# Designing an antibody against the tRNA-binding domain of methionine–tRNA ligase

The target is the tRNA-binding domain of methionine–tRNA ligase from Xanthomonas axonopodis pv. citri.

Target sequence: DFAKLDLRIGKVLACEFVEGSDKLLRFELDAGELGTRQIFSGIRASYREPETLVGRSVVFIANLAPRKMRFGISEGMILSAGFDGGALALLDADSGAQPGMPVR

Starting antibody Fv: VH: QVQLVQSGAEVKKPGASVKVSCKASGYTGNRYAINWMRQAPGQGLEWMGWINVYDGKTTYADKFQGRVTFTLDTSISTAYMELSRLRSDDTAVYYCARSYPTEYYFKYWGQGTLVTVSS VL: DVVMTQSPLSLPVTLGQPASISCRSSQSVEYSKDIDLLHWYLQKPGQSPQLLIYLDDYRYSGVPDRFSGSGSGTDFTLKISRVEAEDVGVYYCMQSLQDPRTFGQGTKLEIK

A model of the two together, with the target as the first chain:
Amino acid sequence: DFAKLDLRIGKVLACEFVEGSDKLLRFELDAGELGTRQIFSGIRASYREPETLVGRSVVFIANLAPRKMRFGISEGMILSAGFDGGALALLDADSGAQPGMPVR
Amino acid sequence: QVQLVQSGAEVKKPGASVKVSCKASGYTGNRYAINWMRQAPGQGLEWMGWINVYDGKTTYADKFQGRVTFTLDTSISTAYMELSRLRSDDTAVYYCARSYPTEYYFKYWGQGTLVTVSS
Amino acid sequence: DVVMTQSPLSLPVTLGQPASISCRSSQSVEYSKDIDLLHWYLQKPGQSPQLLIYLDDYRYSGVPDRFSGSGSGTDFTLKISRVEAEDVGVYYCMQSLQDPRTFGQGTKLEIK
Repeated sequence: DFAKLDLRIGKVLACEFVEGSDKLLRFELDAGELGTRQIFSGIRASYREPETLVGRSVVFIANLAPRKMRFGISEGMILSAGFDGGALALLDADSGAQPGMPVR
Repeated sequence: QVQLVQSGAEVKKPGASVKVSCKASGYTGNRYAINWMRQAPGQGLEWMGWINVYDGKTTYADKFQGRVTFTLDTSISTAYMELSRLRSDDTAVYYCARSYPTEYYFKYWGQGTLVTVSS
Repeated sequence: DVVMTQSPLSLPVTLGQPASISCRSSQSVEYSKDIDLLHWYLQKPGQSPQLLIYLDDYRYSGVPDRFSGSGSGTDFTLKISRVEAEDVGVYYCMQSLQDPRTFGQGTKLEIK
């Protein structure tokens, strides 16, 4: 199942609260050769200052079908780690990571 | 709240140019595009193109290529549309509207700018 | 260019009755399965256009639930279940799959 997911590095170009949602952040990622990706992520409670995420490299699933939502189209899933009921943490990338870099 | 405020109405002679401004406020960041549309009297809407605010890249509809130029003054959050070699059939209300680069519809529109081209 | 054809172009409706507006595109406007880049705007007299329906069938914030959109591919419909006086204006569909983005000719809704 891991081999069927296309995991990539995305560099955060923008991150903001989603109007009308208490759970979502809107991410705009530089995904290198894959272009720009908009992704909605339910980690708002863990990242209450989303502007501080700009410039950060994250790991995302690049080969999910686009999802139509009332907030727009979401084109992937950003990975996070957490225990049940606990705070979520984004996965960081080493200083050598570049936008669009495959994760294996 | 997000707001787009356009410059006032203009009267021009054929052959002149016009420059319409669109000032954006209530936005966070610069990851958006300004789209330009026009509407001739009694007619429908026509998309003219867009400019991406964060990098200044432009796309012009073929009909306007060579006559229209979109520019930015990011220091005052303002986009401009300049249409040259005006003809009487350029008489229209010109609208700006905002979109994200990955957004496909226009939630926020300017109030419109009437440009009248007459001798 | 993708040609958007609306019908009817003039739509007189009795207050309280339903209304239906058709929009057909010369090419598919499907972005992905079940996602069509087809949107509806209302331009009330003397005003700028305002977003009404986006992505075929989502109502924009503040739009009453008597408005609904449906369709797929090349054939789309806007319905108003019970027309009210405030619904008067010109309705435009727009596709945004391909540049240039293109609008239908408009449908002028009036109370008769």

The site lies mostly on strands. The antibody's heavy chain (HC) mainly meets target Leu13, Ala14, Glu16, Arg26, Glu28 and Gln38, while its light chain (LC) covers a stretch from target Pro66 to Glu75.

Antibody residues are marked HC or LC and numbered sequentially along each chain; unmarked residues belong to the target. All structures and changes in binding here come from computation, not measurement. Each trial makes its swaps in the best design so far, called the reference.

## Trial 1: HC Tyr100Gln + LC Tyr58Trp

Q: Does this variant improve predicted binding?

A: No, it is a large regression. HC Gln100 keeps a hydrogen bond to Glu16 but trades packing against Arg26 for a hydrogen bond. LC Trp58 still covers Lys68, Met69 and Arg70, and adds a bond to the Met69 backbone. These contacts do not explain so large a drop.

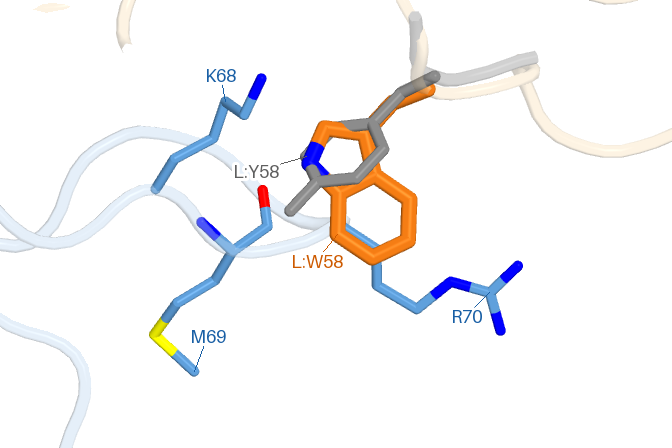
LC Tyr58Trp beside target Lys68, Met69 and Arg70, with the old side chain gray, the new one orange and target residues blue. Here and below, any dashes link polar atoms that lie close in one sampled model; some don't hold up in repeat predictions, and the text doesn't count them.

## Trial 2: LC Glu30Gln + LC Tyr58Glu

Q: How should this variant rank against the reference?

A: Below it in predicted binding. LC position 30 has no lasting target contact either way. LC Glu58 still meets Lys68 and Arg70 but loses Met69, and LC Ser32 leaves Pro66. In this setting, a complementary charge may not repay the lost packing.

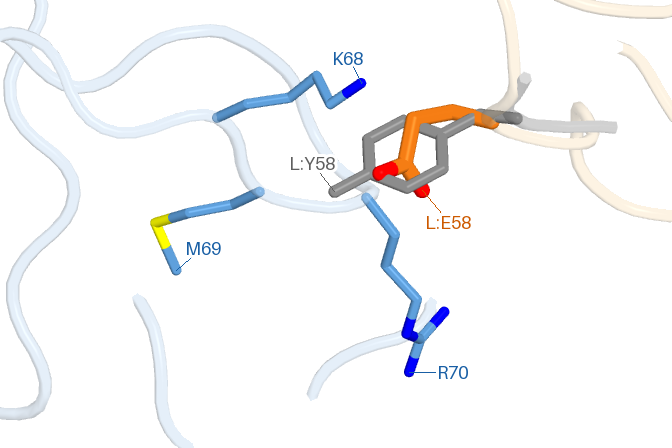
LC Tyr58Glu beside target Lys68, Met69 and Arg70.

## Trial 3: HC Thr28Tyr + LC Tyr58Asp

Q: Would you expect a stronger or weaker binder from these swaps?

A: Much weaker, by prediction. HC Thr28 has no stable contact to lose, whereas LC Tyr58 lies against Lys68, Met69 and Arg70. A short aspartate may cover that surface poorly, but the variant cannot be placed reliably on the target, so its contacts are unknown.

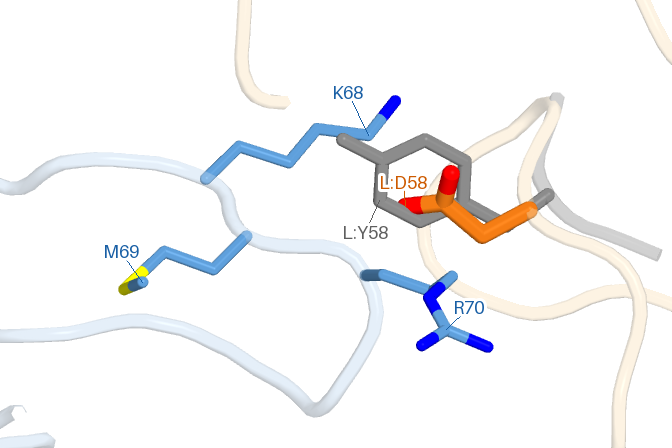
LC Tyr58Asp with target Lys68, Met69 and Arg70.

## Trial 4: HC Arg31Tyr + HC Tyr104Trp

Q: Up, down or flat: where does predicted binding go?

A: Flat, so the starting design remains the reference. HC Tyr31 keeps the packing against Leu13, Ala14 and Glu28 but gives up the Glu28 salt bridge. HC Trp104 rests on Ile73 just as tyrosine does. HC Thr102 loses its hydrogen bond to Gln38, while new contacts, HC Tyr27 with Glu16 and HC Tyr54 with Leu13, may compensate.

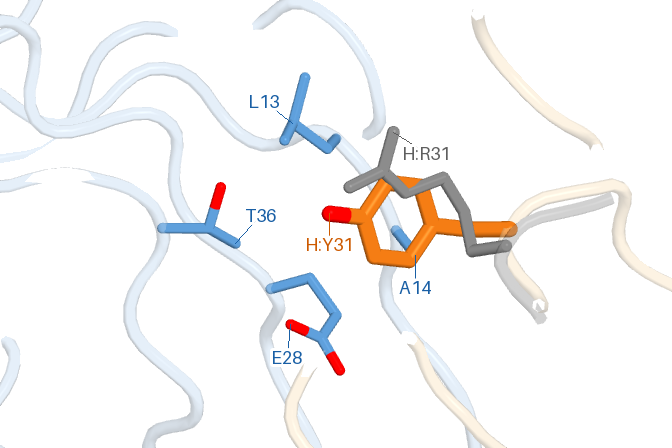
HC Arg31Tyr beside target Leu13, Ala14, Glu28 and Thr36.

## Trial 5: HC Thr102Lys + LC Tyr31Met

Q: Would this variant bind better or worse than the reference?

A: Better, as modelled, and it becomes the reference. HC Lys102 drops threonine's hydrogen bond to Gln38 but still packs there, bonds to the Thr36 backbone and forms a salt bridge with Glu75. LC Met31 only grazes Ile73, giving up tyrosine's contacts with Pro66 and Glu75. The long, positive lysine plausibly suits Glu75 better, though neither swap is tested alone.

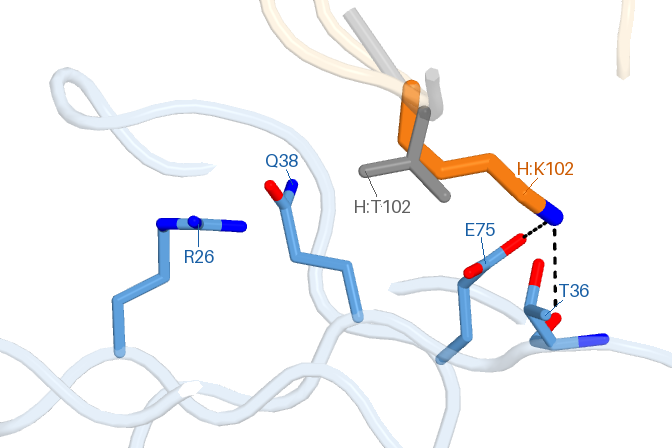
HC Thr102Lys beside target Arg26, Thr36, Gln38 and Glu75.

## Trial 6: HC Tyr100Arg + HC Pro101Val

Q: Do these swaps improve predicted binding?

A: Yes, slightly, and both carry forward. In the reference, HC Tyr100 only brushes Glu16 and Arg26. Arginine forms a salt bridge with Glu16, though the nearby positive Arg26 may limit the benefit. HC Val101 packs against Glu28 as proline does and adds a backbone hydrogen bond to Arg26.

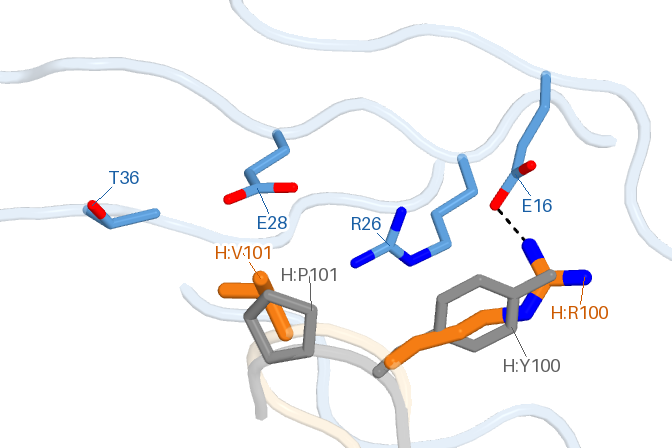
HC Tyr100Arg + HC Pro101Val beside target Glu16, Arg26 and Glu28.

## Trial 7: LC Leu55Asn + LC Tyr58Val

Q: Where does this variant rank in predicted binding?

A: Far below the reference. LC Asn55 retains its backbone bond to Lys68 but loses leucine's packing against Lys68 and Ile73. LC Val58 reaches Lys68 but no longer Met69 or Arg70, and LC Tyr54 stops packing against Arg70. Lost nonpolar coverage is the likely cause, and either swap could contribute.

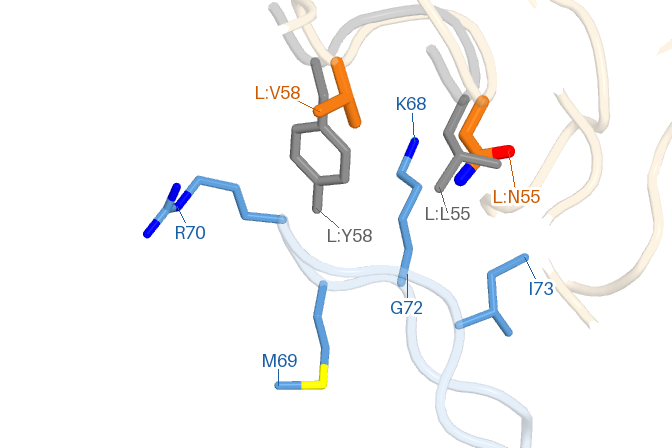
LC Leu55Asn + LC Tyr58Val beside target Lys68, Met69, Arg70 and Ile73.

## Trial 8: HC Val101Asn + HC Lys102Asn

Q: Would you call the result a stronger or weaker binder?

A: Weaker, by prediction. HC Asn101 keeps valine's contacts and adds a hydrogen bond to Glu28. HC Asn102 loses Thr36 and replaces the Glu75 salt bridge with a hydrogen bond. This suggests that lysine's reach and charge matter, although the neighbouring swap may share the cost.

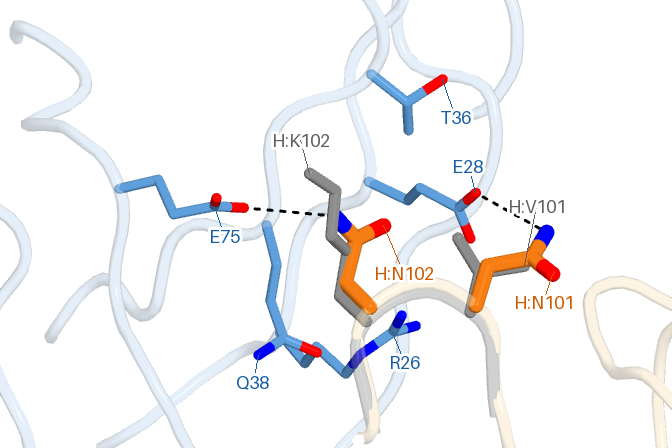
HC Val101Asn + HC Lys102Asn beside target Glu28, Thr36, Gln38 and Glu75.

## Trial 9: HC Arg100Gly + HC Val101Pro

Q: Is computed binding up, down or flat?

A: Flat, and the reference stays. HC Gly100 loses the Glu16 salt bridge, while HC Pro101 keeps Glu28 but loses the backbone bond to Arg26. Relief from repulsion by Arg26, plus a hydrogen bond from HC Tyr27 to Glu16, may balance those losses.

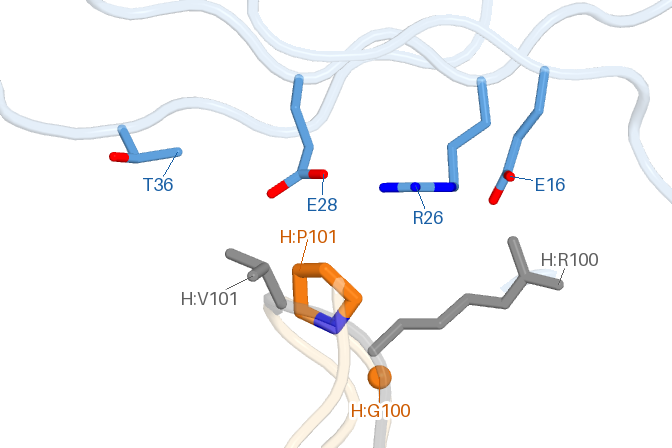
HC Arg100Gly + HC Val101Pro beside target Glu16, Arg26 and Glu28.

## Trial 10: HC Val101Pro + LC Tyr58Glu

Q: Is this variant expected to bind better or worse?

A: Neither; it is predicted to bind about the same and is not kept. HC Pro101 preserves valine's contacts here. LC Glu58 meets only Lys68, losing Met69 and Arg70. New hydrogen bonds from HC Tyr27 to Glu16 and HC Tyr108 to Glu19 may offset that. Set beside trial 2, this suggests that the cost of replacing LC Tyr58 depends on context.

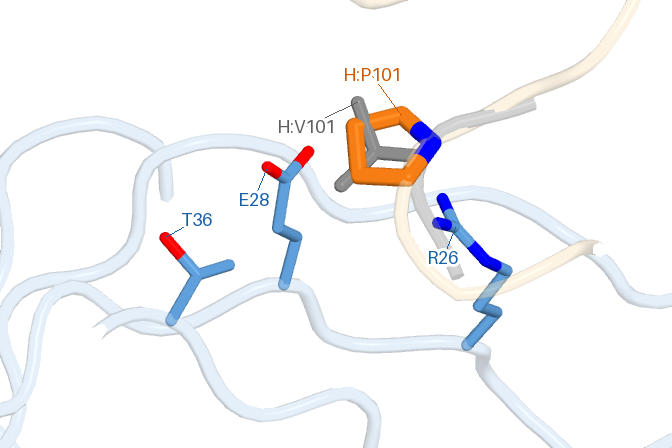
HC Val101Pro beside target Arg26, Glu28 and Thr36.

## Trial 11: LC Ile35Glu + LC Leu55Met

Q: Is this variant an improvement in predicted binding?

A: No, it is a large step back. In the reference, LC Ile35 lies against Pro66, Arg67, Lys68 and Ile73, and LC Leu55 also covers the last two. Burying a charge there could be costly, but the modelled complex is too uncertain to show the new contacts.

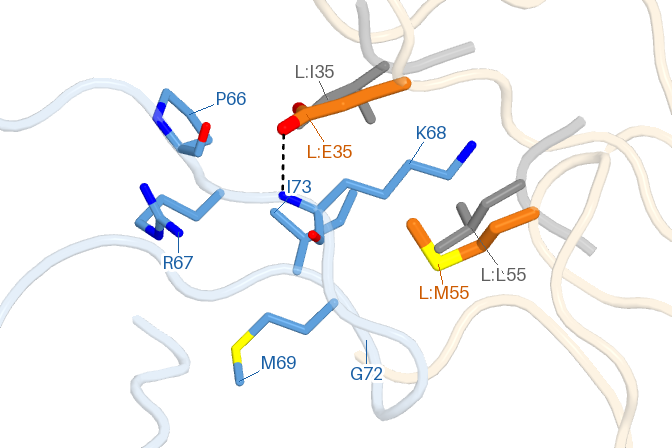
LC Ile35Glu + LC Leu55Met with target Pro66, Arg67, Lys68 and Ile73.

## Trial 12: HC Ser99His + LC Ser32Tyr

Q: How does this variant rank against the reference?

A: Slightly above it in predicted binding, so it takes over. HC position 99 makes no persistent target contact before or after. LC Ser32 touches only Pro66, whereas tyrosine also reaches Ile73 and hydrogen-bonds to Glu75. A ring with a polar tip seems to suit this mixed surface, though the histidine could contribute indirectly.

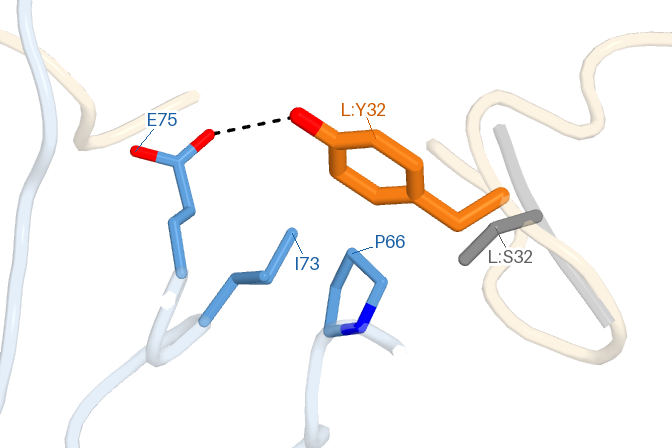
LC Ser32Tyr beside target Pro66, Ile73 and Glu75.

## Trial 13: HC Val101Pro + LC Tyr32Ala

Q: Would these swaps give a stronger or weaker binder?

A: Neither; predicted binding is comparable, and the reference stands. HC Pro101 keeps the contacts with Arg26 and Glu28. LC Ala32 retains Pro66 but loses Ile73 and Glu75. Packing gained elsewhere, including LC Met31 against Pro66, may compensate, so the tyrosine appears dispensable here.

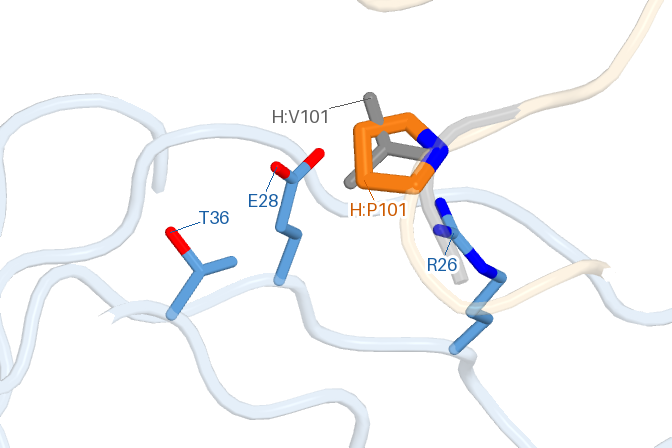
HC Val101Pro beside target Arg26, Glu28 and Thr36.

## Trial 14: HC Tyr27Lys + HC Tyr105Ser

Q: Up, down or flat: how does modelled binding respond?

A: Flat, and neither swap is kept. HC Tyr27 only skims Glu16, and HC Tyr105 only skims Phe71 and Gly72. Their replacements make no steady contact, so there is probably little to lose.

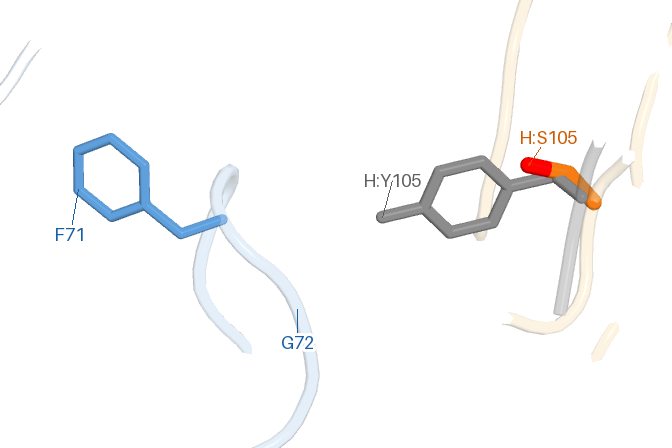
HC Tyr105Ser with target Phe71 and Gly72.

## Trial 15: HC Tyr105Thr + LC Tyr58Ile

Q: Would this variant bind better or worse than the reference?

A: Worse, as computed. HC Thr105 gives up faint contacts with Phe71 and Gly72. LC Ile58 loses Met69 and a hydrogen bond to the Lys68 backbone, and LC Tyr54 no longer packs against Arg70. Since trial 14 tolerates losing HC Tyr105, the LC swap is the likelier cause.

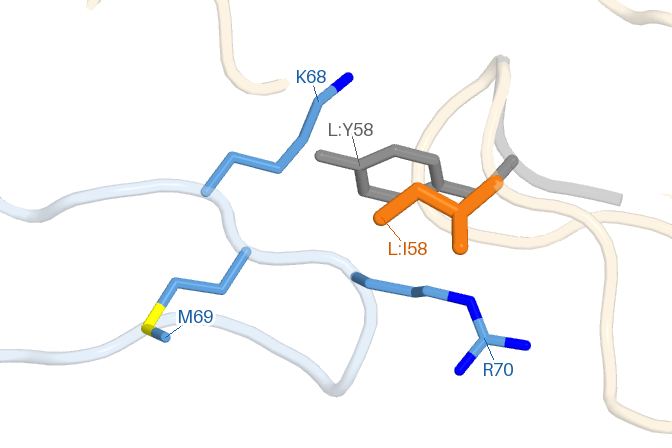
LC Tyr58Ile beside target Lys68, Met69 and Arg70.

## The final design

The best design comes from trial 12 and carries HC Ser99His + HC Tyr100Arg + HC Pro101Val + HC Thr102Lys + LC Tyr31Met + LC Ser32Tyr. It is predicted to bind far better than the start, with a confidently modelled interface.

Final sequence: VH: QVQLVQSGAEVKKPGASVKVSCKASGYTGNRYAINWMRQAPGQGLEWMGWINVYDGKTTYADKFQGRVTFTLDTSISTAYMELSRLRSDDTAVYYCARHRVKEYYFKYWGQGTLVTVSS VL: DVVMTQSPLSLPVTLGQPASISCRSSQSVEMYKDIDLLHWYLQKPGQSPQLLIYLDDYRYSGVPDRFSGSGSGTDFTLKISRVEAEDVGVYYCMQSLQDPRTFGQGTKLEIK

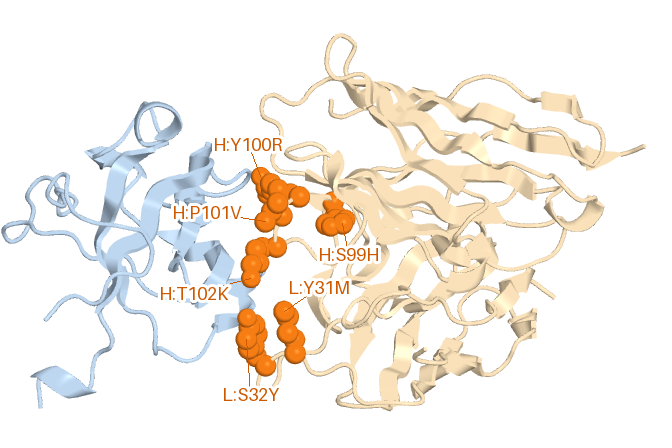
The final complex, with the target pale blue, the binder pale orange and side chains that differ from the start as orange spheres.

## What this target wants

The predictions favor nonpolar and aromatic coverage from target Pro66 to Ile73: LC Ile35 and LC Leu55 against Lys68 and Ile73, and LC Tyr58 across Lys68, Met69 and Arg70. LC Tyr54 at Arg70 and LC Asp57 at Lys68 add polar contacts, though neither is varied.

They also favor a long, positive side chain at HC position 102, reaching Thr36 and Glu75. Smaller predicted gains accompany HC Arg100, HC Val101 and LC Tyr32, but each can be replaced without clear loss in some pairing. HC position 31 accepts arginine or tyrosine, and HC position 104 tyrosine or tryptophan.

Because every trial pairs its swaps, these preferences remain inferences. The predictions argue against polar replacements at LC positions 35 and 55, against a short, neutral residue at HC position 102, and against replacing LC Tyr58, which at best leaves computed binding level.